Substitutions in a nanobody directed at the molybdopterin synthase sulfur carrier subunit

An arginine, projecting from a helix near two strand-borne phenylalanines, distinguished the site examined on the bacterial molybdopterin synthase sulfur carrier subunit. All structures and outcomes here are predictions, with no binding measurements behind them.

Target sequence: MDVLYFAWVRERIGLPKERIETTAATVAELVEELKAREERYEAAFADLSALRVAVDQELTDFDAPLAGVREVAFFPPMTGG

Starting nanobody: DVQLVESGGGLVQPGGSLRLSCVASGFTFSYSDYGWVRQAPGKGLEWVSYIYESGNTNYADSVEGRFAISRDNAKNTLYLQMNRLKPEDTAVYYCAKEYFNIFDGRLDYHPIAGQGTQVTVSS

Structure prediction before any mutation:
Amino acid sequence: MDVLYFAWVRERIGLPKERIETTAATVAELVEELKAREERYEAAFADLSALRVAVDQELTDFDAPLAGVREVAFFPPMTGG
Amino acid sequence: DVQLVESGGGLVQPGGSLRLSCVASGFTFSYSDYGWVRQAPGKGLEWVSYIYESGNTNYADSVEGRFAISRDNAKNTLYLQMNRLKPEDTAVYYCAKEYFNIFDGRLDYHPIAGQGTQVTVSS
């Protein structure tokens, strides 16, 4: 699947998009896999309350299932306008 | 609307240098993140570099140390300085900005990019 990063998430990860092969069943499991890779991922995902997620462009939560998903996007909530 | 126009491409010898320009129009230049992407013949899009509102920059591993992204807010212009060019750098280069919005529970995003400028590295 494709994983996309926007705004300060992209800045911390250091790239806009990557293709990930995963056996994670939910977004939360995928996040734990990403955090285990390098410190930049751990830093980006340290506080999930500061993040939003969309699965195949539908805004959802971190419990969302990944079966059949093509794309997951991580981004911050609107801040300061 | 934000519009982006790339220029500065051309034919250059291996080891040479080239500077690409991207002129932006619209009201968002100074407070936006911008990047360069490229597409080699028969390949998909490859991310090259980003410059953030903070002034921080990122580079793909394949270009780090050879390319330098910069911006001139007074001229609404993004630059990519390309040094020590190699044949594998041959591609159409696009400057890009992300459109990003949430409407009715859906994430709407797409790149805003220009028509591109051709860079050919050949002897």

Residues are numbered sequentially along each chain, not by an antibody scheme. In the starting model, binder residues 47 to 58 met the target's helical Arg10 and Glu11 and the following loop, while the binder's long CDR3 loop lay across the strands bearing Phe6 and Phe75. Each variant was made from, and compared with, the best design so far, called the working design.

(1) Y109T replaced a binder tyrosine that lay against target Leu4, Phe6, Gln57 and Glu71 and hydrogen-bonded to Glu71. The substitution was predicted to be harmful, and no reliable binding pose emerged. Threonine keeps a hydroxyl but was probably too short to cover this surface or reach the glutamate.

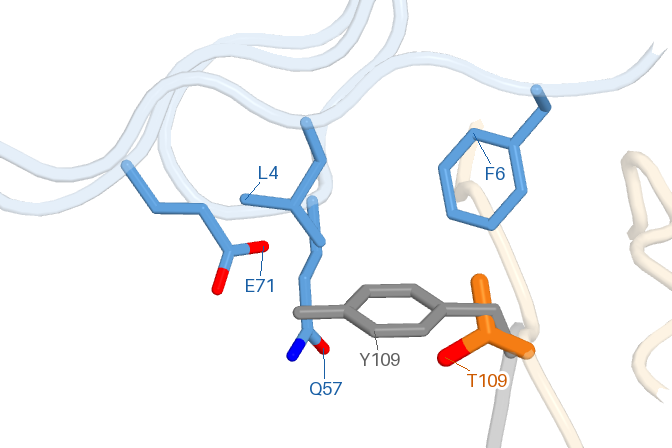
Y109T is shown with the old side chain in gray, the new one in orange, and target Leu4, Phe6, Gln57 and Glu71 in blue. In every panel, a dashed line is a polar contact in that particular model; some don't hold up in repeat predictions, and the text doesn't count them.

(2) Y52F removed the hydroxyl from binder Tyr52, which rested on target Arg10 and Glu11. This was expected to hurt. The binder's placement became uncertain, suggesting that these charged neighbors suit a ring with a polar tip, although Tyr52 had shown no hydrogen bond to them.

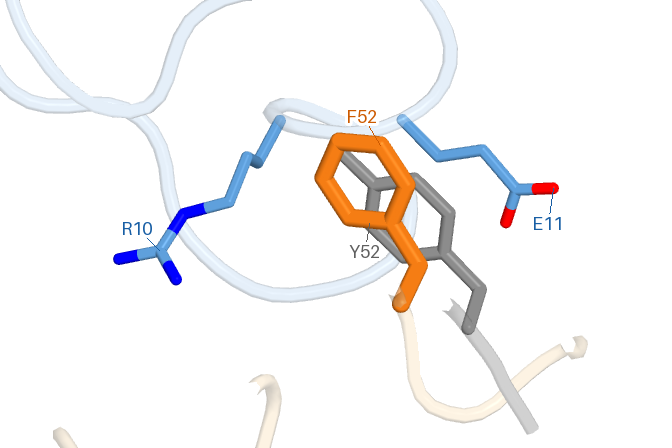
Y52F is shown beside target Arg10 and Glu11.

(3) I102P put proline in place of a CDR3 isoleucine that contacted target Phe75. It was predicted to destabilize the complex severely, leaving no dependable pose. Proline restricts the backbone and lacks an amide hydrogen, so it may have distorted the loop.

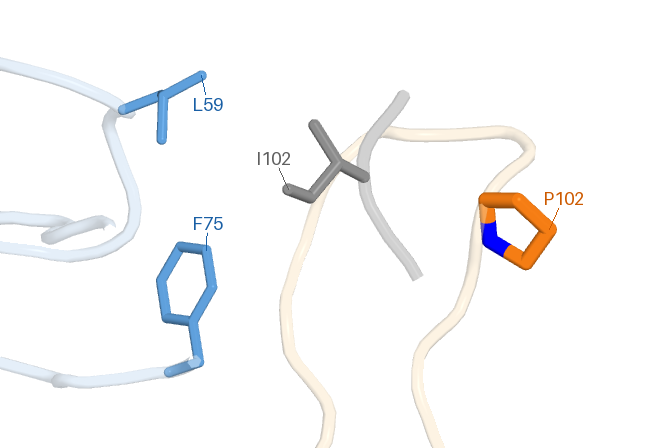
I102P is overlaid on the earlier design's pose, with target Leu59 and Phe75.

(4) F100W enlarged the binder ring that sat against target Phe6 and Phe75. The substitution was predicted to be helpful and entered the working design. Trp100 kept both contacts and also reached target Pro76, Met78, Thr79 and Gly80. Binder Asn101 now touched Thr79, while binder Arg106 lost its salt bridge to target Glu58. The broader indole apparently outweighed that loss by engaging the target's C-terminal tail.

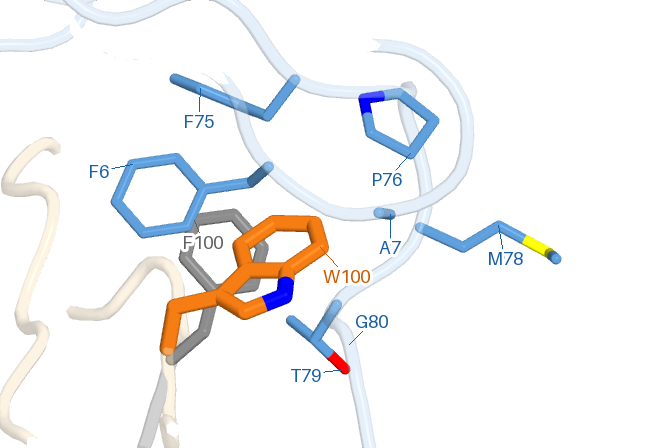
F100W is shown among target Phe6, Ala7, Phe75, Pro76, Met78, Thr79 and Gly80.

(5) S32Y, W100F and Y109P were made together. Binder Ser32 had only grazed target Gly81, Trp100 had spanned the phenylalanines and tail, and Tyr109 had covered the patch around Glu71. The combination was expected to hurt badly, and the complex could not be modelled with confidence. Trading away tryptophan and placing proline at 109 were both plausible causes, but their shares could not be separated from that of S32Y.

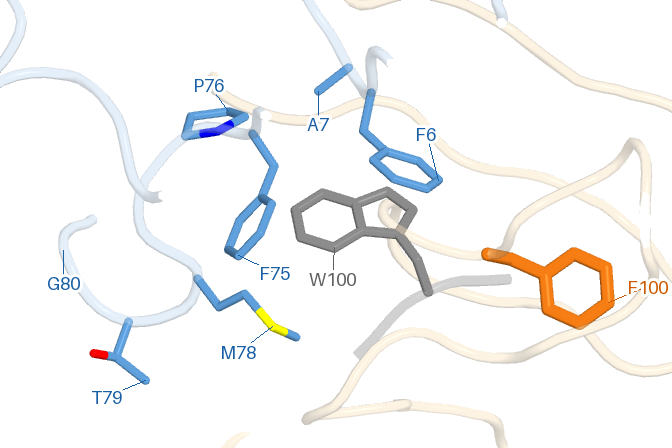
W100F is shown with target Phe6, Phe75 and nearby tail residues.

(6) G105Y added a large side chain to a binder glycine whose backbone hydrogen-bonded to that of target Leu59. It was predicted to be very harmful, and the variant found no well-defined position on the target. Close backbone pairing may leave little room for a ring, or may need a conformation that glycine adopts most easily.

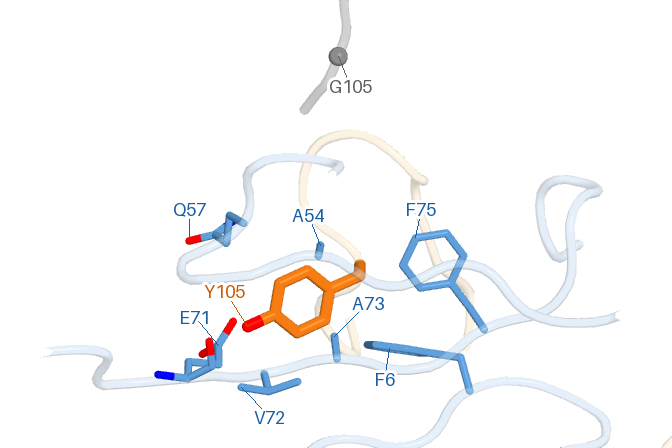
G105Y is overlaid on the earlier design's pose, with target residues including Phe6, Ala54, Gln57 and Phe75.

(7) W100Y exchanged the binder indole, which covered the target's phenylalanines and tail, for a phenol. The exchange was predicted to destabilize the complex. Tyr100 touched target Phe6, Ala7, Phe75 and Thr79 but missed Pro76, Met78 and Gly80, probably because a single ring covers less of this largely nonpolar surface.

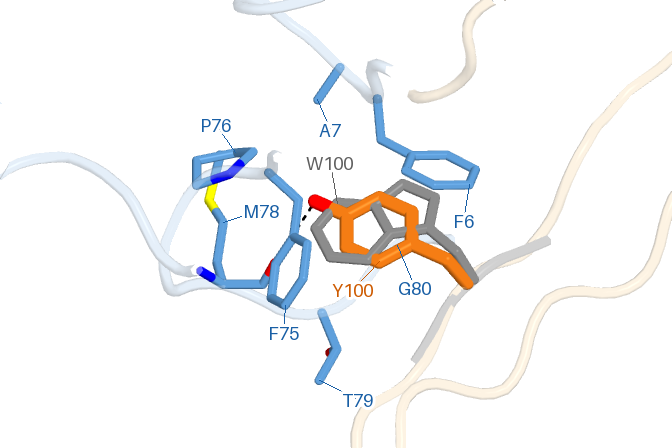
W100Y is shown among target Phe6, Ala7, Phe75 and nearby tail residues.

(8) W100H placed histidine where the same tryptophan met target Phe6, Phe75 and the tail. This was expected to hurt. His100 retained only Phe6 and Met78, and binder Asn101 left Thr79, although the salt bridge from binder Arg106 to target Glu58 returned. The small, polar ring seemed to surrender more packing than that bridge could repay.

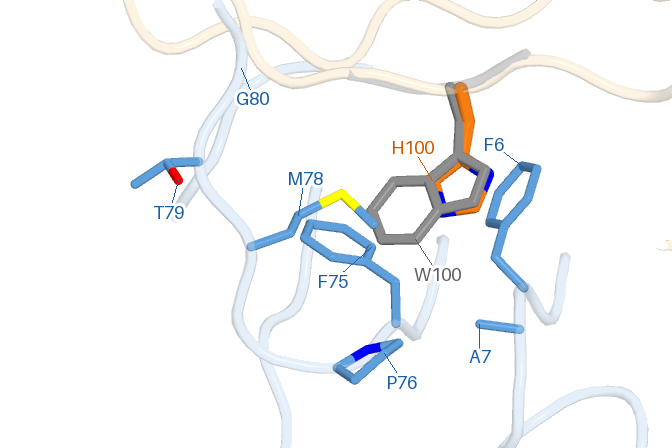
W100H is shown with target residues including Phe6, Phe75, Met78 and Thr79.

(9) Y52D substituted aspartate for the binder ring lying on target Arg10 and Glu11. Strong destabilization was predicted, with no trustworthy pose. Although aspartate could in principle pair with Arg10, it probably lacked the ring's packing surface and may have been repelled by Glu11.

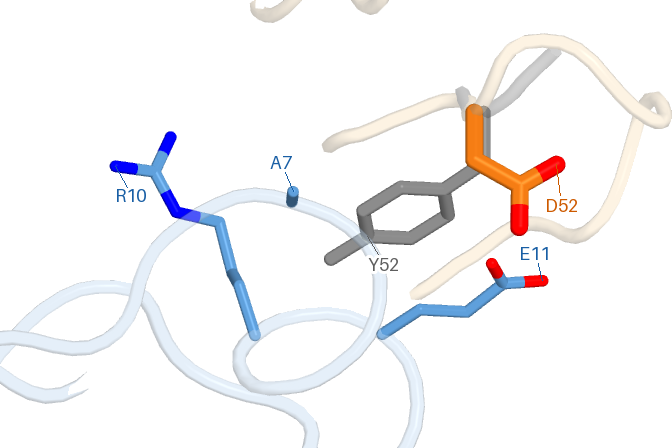
Y52D is overlaid on the earlier design's pose, with target Ala7, Arg10 and Glu11.

(10) S32Y, W100F and Y109R altered the binder residues that, respectively, brushed target Gly81, spanned the phenylalanines and tail, and bonded to Glu71. Together they were predicted to be very harmful, and the binding mode was unresolved. Any attraction between Arg109 and target Glu71 was evidently insufficient, but no single substitution could be blamed.

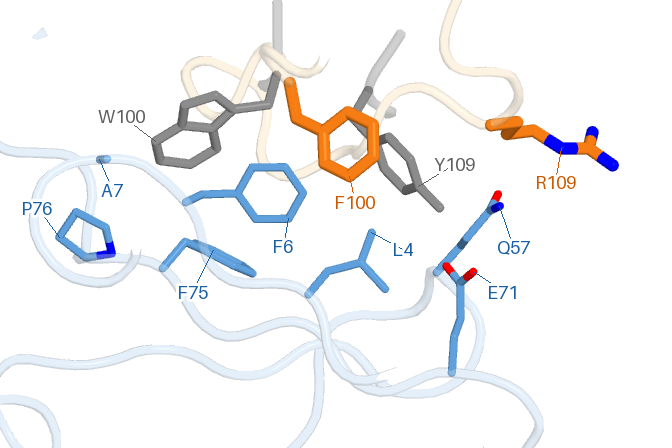
W100F and Y109R are shown with target Leu4, Phe6, Ala7, Gln57, Glu71, Phe75 and Pro76.

(11) Y50E, I102V and H110Y were combined. Binder Tyr50 had hydrogen-bonded to target Arg10 and leaned on it and Pro16, Ile102 had touched Phe75, and His110 had no persistent target contact. The set was predicted to stabilize the complex, and all three were carried forward. Glu50 formed a salt bridge with Arg10, Val102 still met Phe75, and Tyr110 made no lasting contact. Binder Asn58 also gained a hydrogen bond to the backbone of target Glu11. Charge pairing was an attractive explanation, though no variant isolated it.

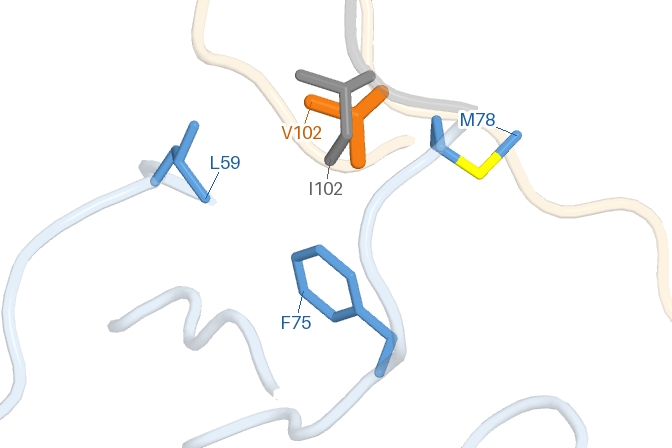
I102V is shown beside target Leu59, Phe75 and Met78.

(12) F103E introduced a charge at a CDR3 position with no consistent target contact. It was predicted to be harmless but offered no clear gain, so the working design kept Phe103. Glu103 did not engage the target either, which probably explained the tolerance.

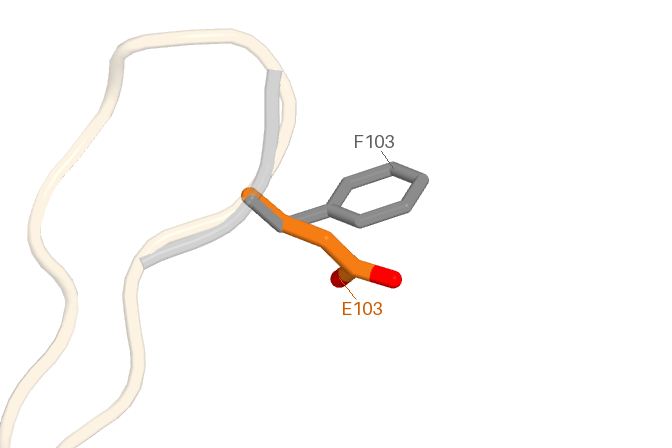
F103E is shown with no target residue close enough to draw.

(13) Y109F deleted the hydroxyl linking binder Tyr109 to target Glu71, while keeping the ring that also lay on Leu4, Phe6 and Gln57. The substitution was expected to hurt greatly, and no reliable pose remained. Taken with Y109T, this suggested that the position needs both a hydroxyl and a ring long enough to deliver it.

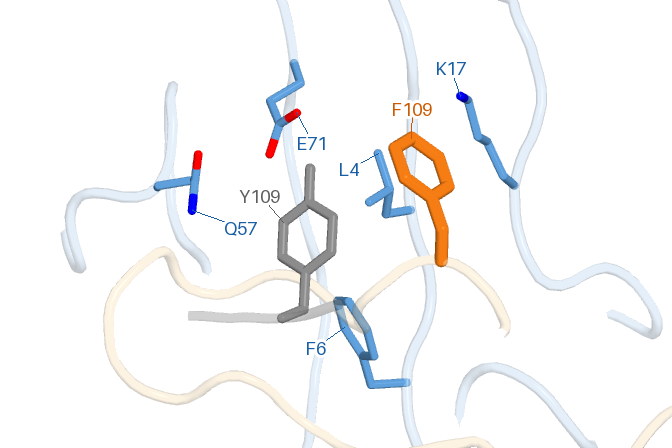
Y109F is overlaid on the earlier design's pose, with target Leu4, Phe6, Lys17, Gln57 and Glu71.

(14) S30G, N56S and N58L came as a set. Binder Ser30 had no stable target contact, Asn56 touched and hydrogen-bonded to target Glu11, and Asn58 bonded to the Glu11 backbone while resting on Gly14. The variant was predicted to be harmful. Ser56 kept the hydrogen bond but not the packing, Leu58 merely skimmed Gly14, and binder Trp47 lost contact with target Pro16. Leucine's inability to form a side-chain hydrogen bond may have contributed, but the substitutions were not tested separately.

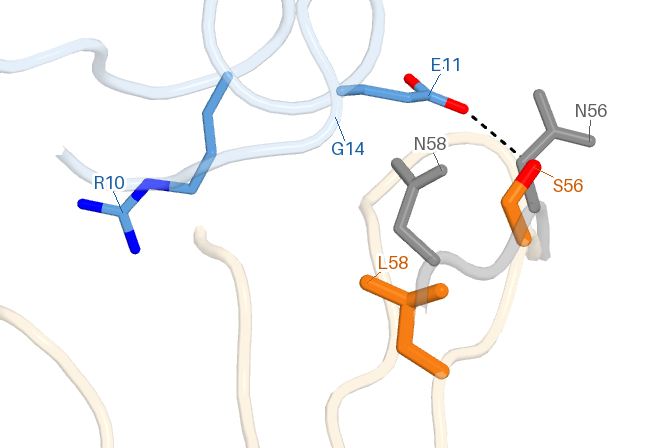
N58L and N56S are shown beside target Arg10, Glu11 and Gly14.

(15) Y52D again replaced the ring on target Arg10 and Glu11, this time in a binder carrying Glu50. It was predicted to be very harmful, and the binder could not be placed with confidence. The agreement between backgrounds suggested that a short acid is a poor replacement for this ring.

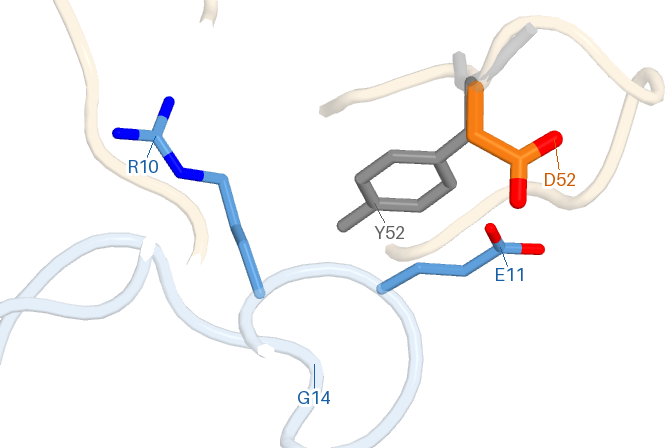
Y52D is overlaid on the earlier design's pose, with target Arg10, Glu11 and Gly14.

(16) Y34M put flexible methionine in place of a binder tyrosine that had no sustained contact with the target. It was expected to help greatly and joined the working design. Met34 had no such contact either, so the contacts did not explain the gain. Better packing within the nanobody, supporting its binding loops, was one untested possibility.

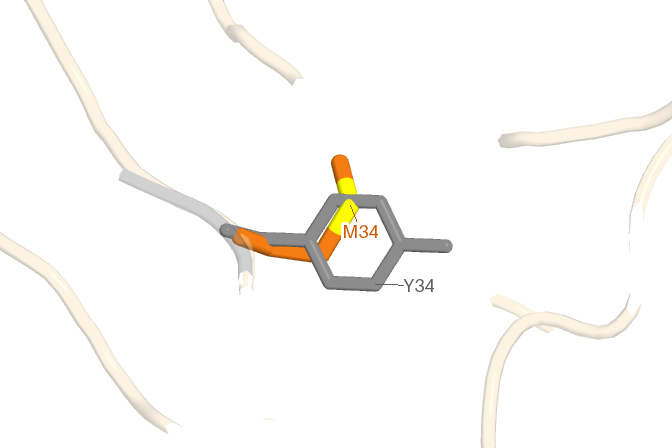
Y34M is shown with no target residue near enough to include.

(17) E98I replaced a binder glutamate that touched target Phe6 and, in this working design, formed a salt bridge with Arg10. The substitution was predicted to destabilize the complex sharply, and no convincing pose was obtained. Isoleucine might suit a phenylalanine neighbor, but it cannot pair with arginine, and losing that pairing was the likely cost.

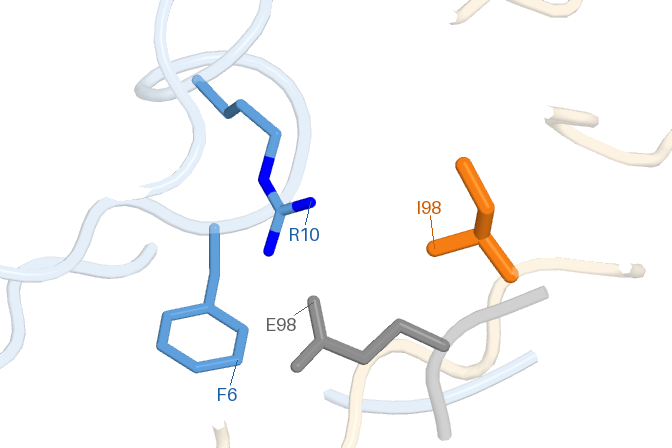
E98I is shown beside target Phe6 and Arg10.

The best design overall was variant 16, carrying Y34M, Y50E, F100W, I102V and H110Y. It was predicted to form a far more favorable complex than the starting nanobody, with a confidently modelled interface.

Final sequence: DVQLVESGGGLVQPGGSLRLSCVASGFTFSYSDMGWVRQAPGKGLEWVSEIYESGNTNYADSVEGRFAISRDNAKNTLYLQMNRLKPEDTAVYYCAKEYWNVFDGRLDYYPIAGQGTQVTVSS

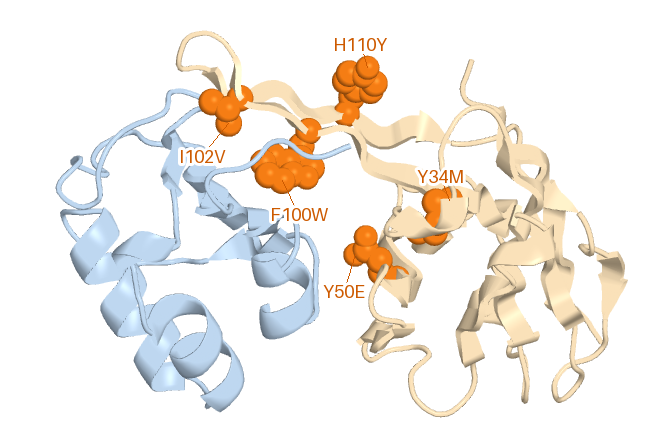
The whole final complex is shown with the target in pale blue, the binder in pale orange, and side chains that differ from the start as orange spheres.

The predictions favored a binder that covered the target's strands with aromatic rings and met its helix with charged and polar groups. At binder position 100, tryptophan outperformed phenylalanine, tyrosine and histidine, stretching from target Phe6 and Phe75 to the tail, where its backbone bonded to Gly80 in the final model. Position 109 called for tyrosine, with its hydroxyl on target Glu71. Between them, valine or isoleucine at 102 met Phe75, and Gly105 paired with the backbone of target Leu59. Binder Leu107, never varied, bonded to the backbone of target Gln57 and touched Ala54 and Phe75.

At the helix, the favored arrangement set binder Glu50 and Glu98 against target Arg10, laid Tyr52 over Arg10 and Glu11, and gave Glu11 hydrogen bonds from binder Ser54, Asn56 and Asn58. Away from the contacts, methionine was much preferred to tyrosine at 34, and position 103 tolerated a charge. The predictions argued against smaller rings at 100, proline at 102, bulk at 105, isoleucine in place of the acid at 98, and every replacement tried for Tyr52 or Tyr109, even phenylalanine.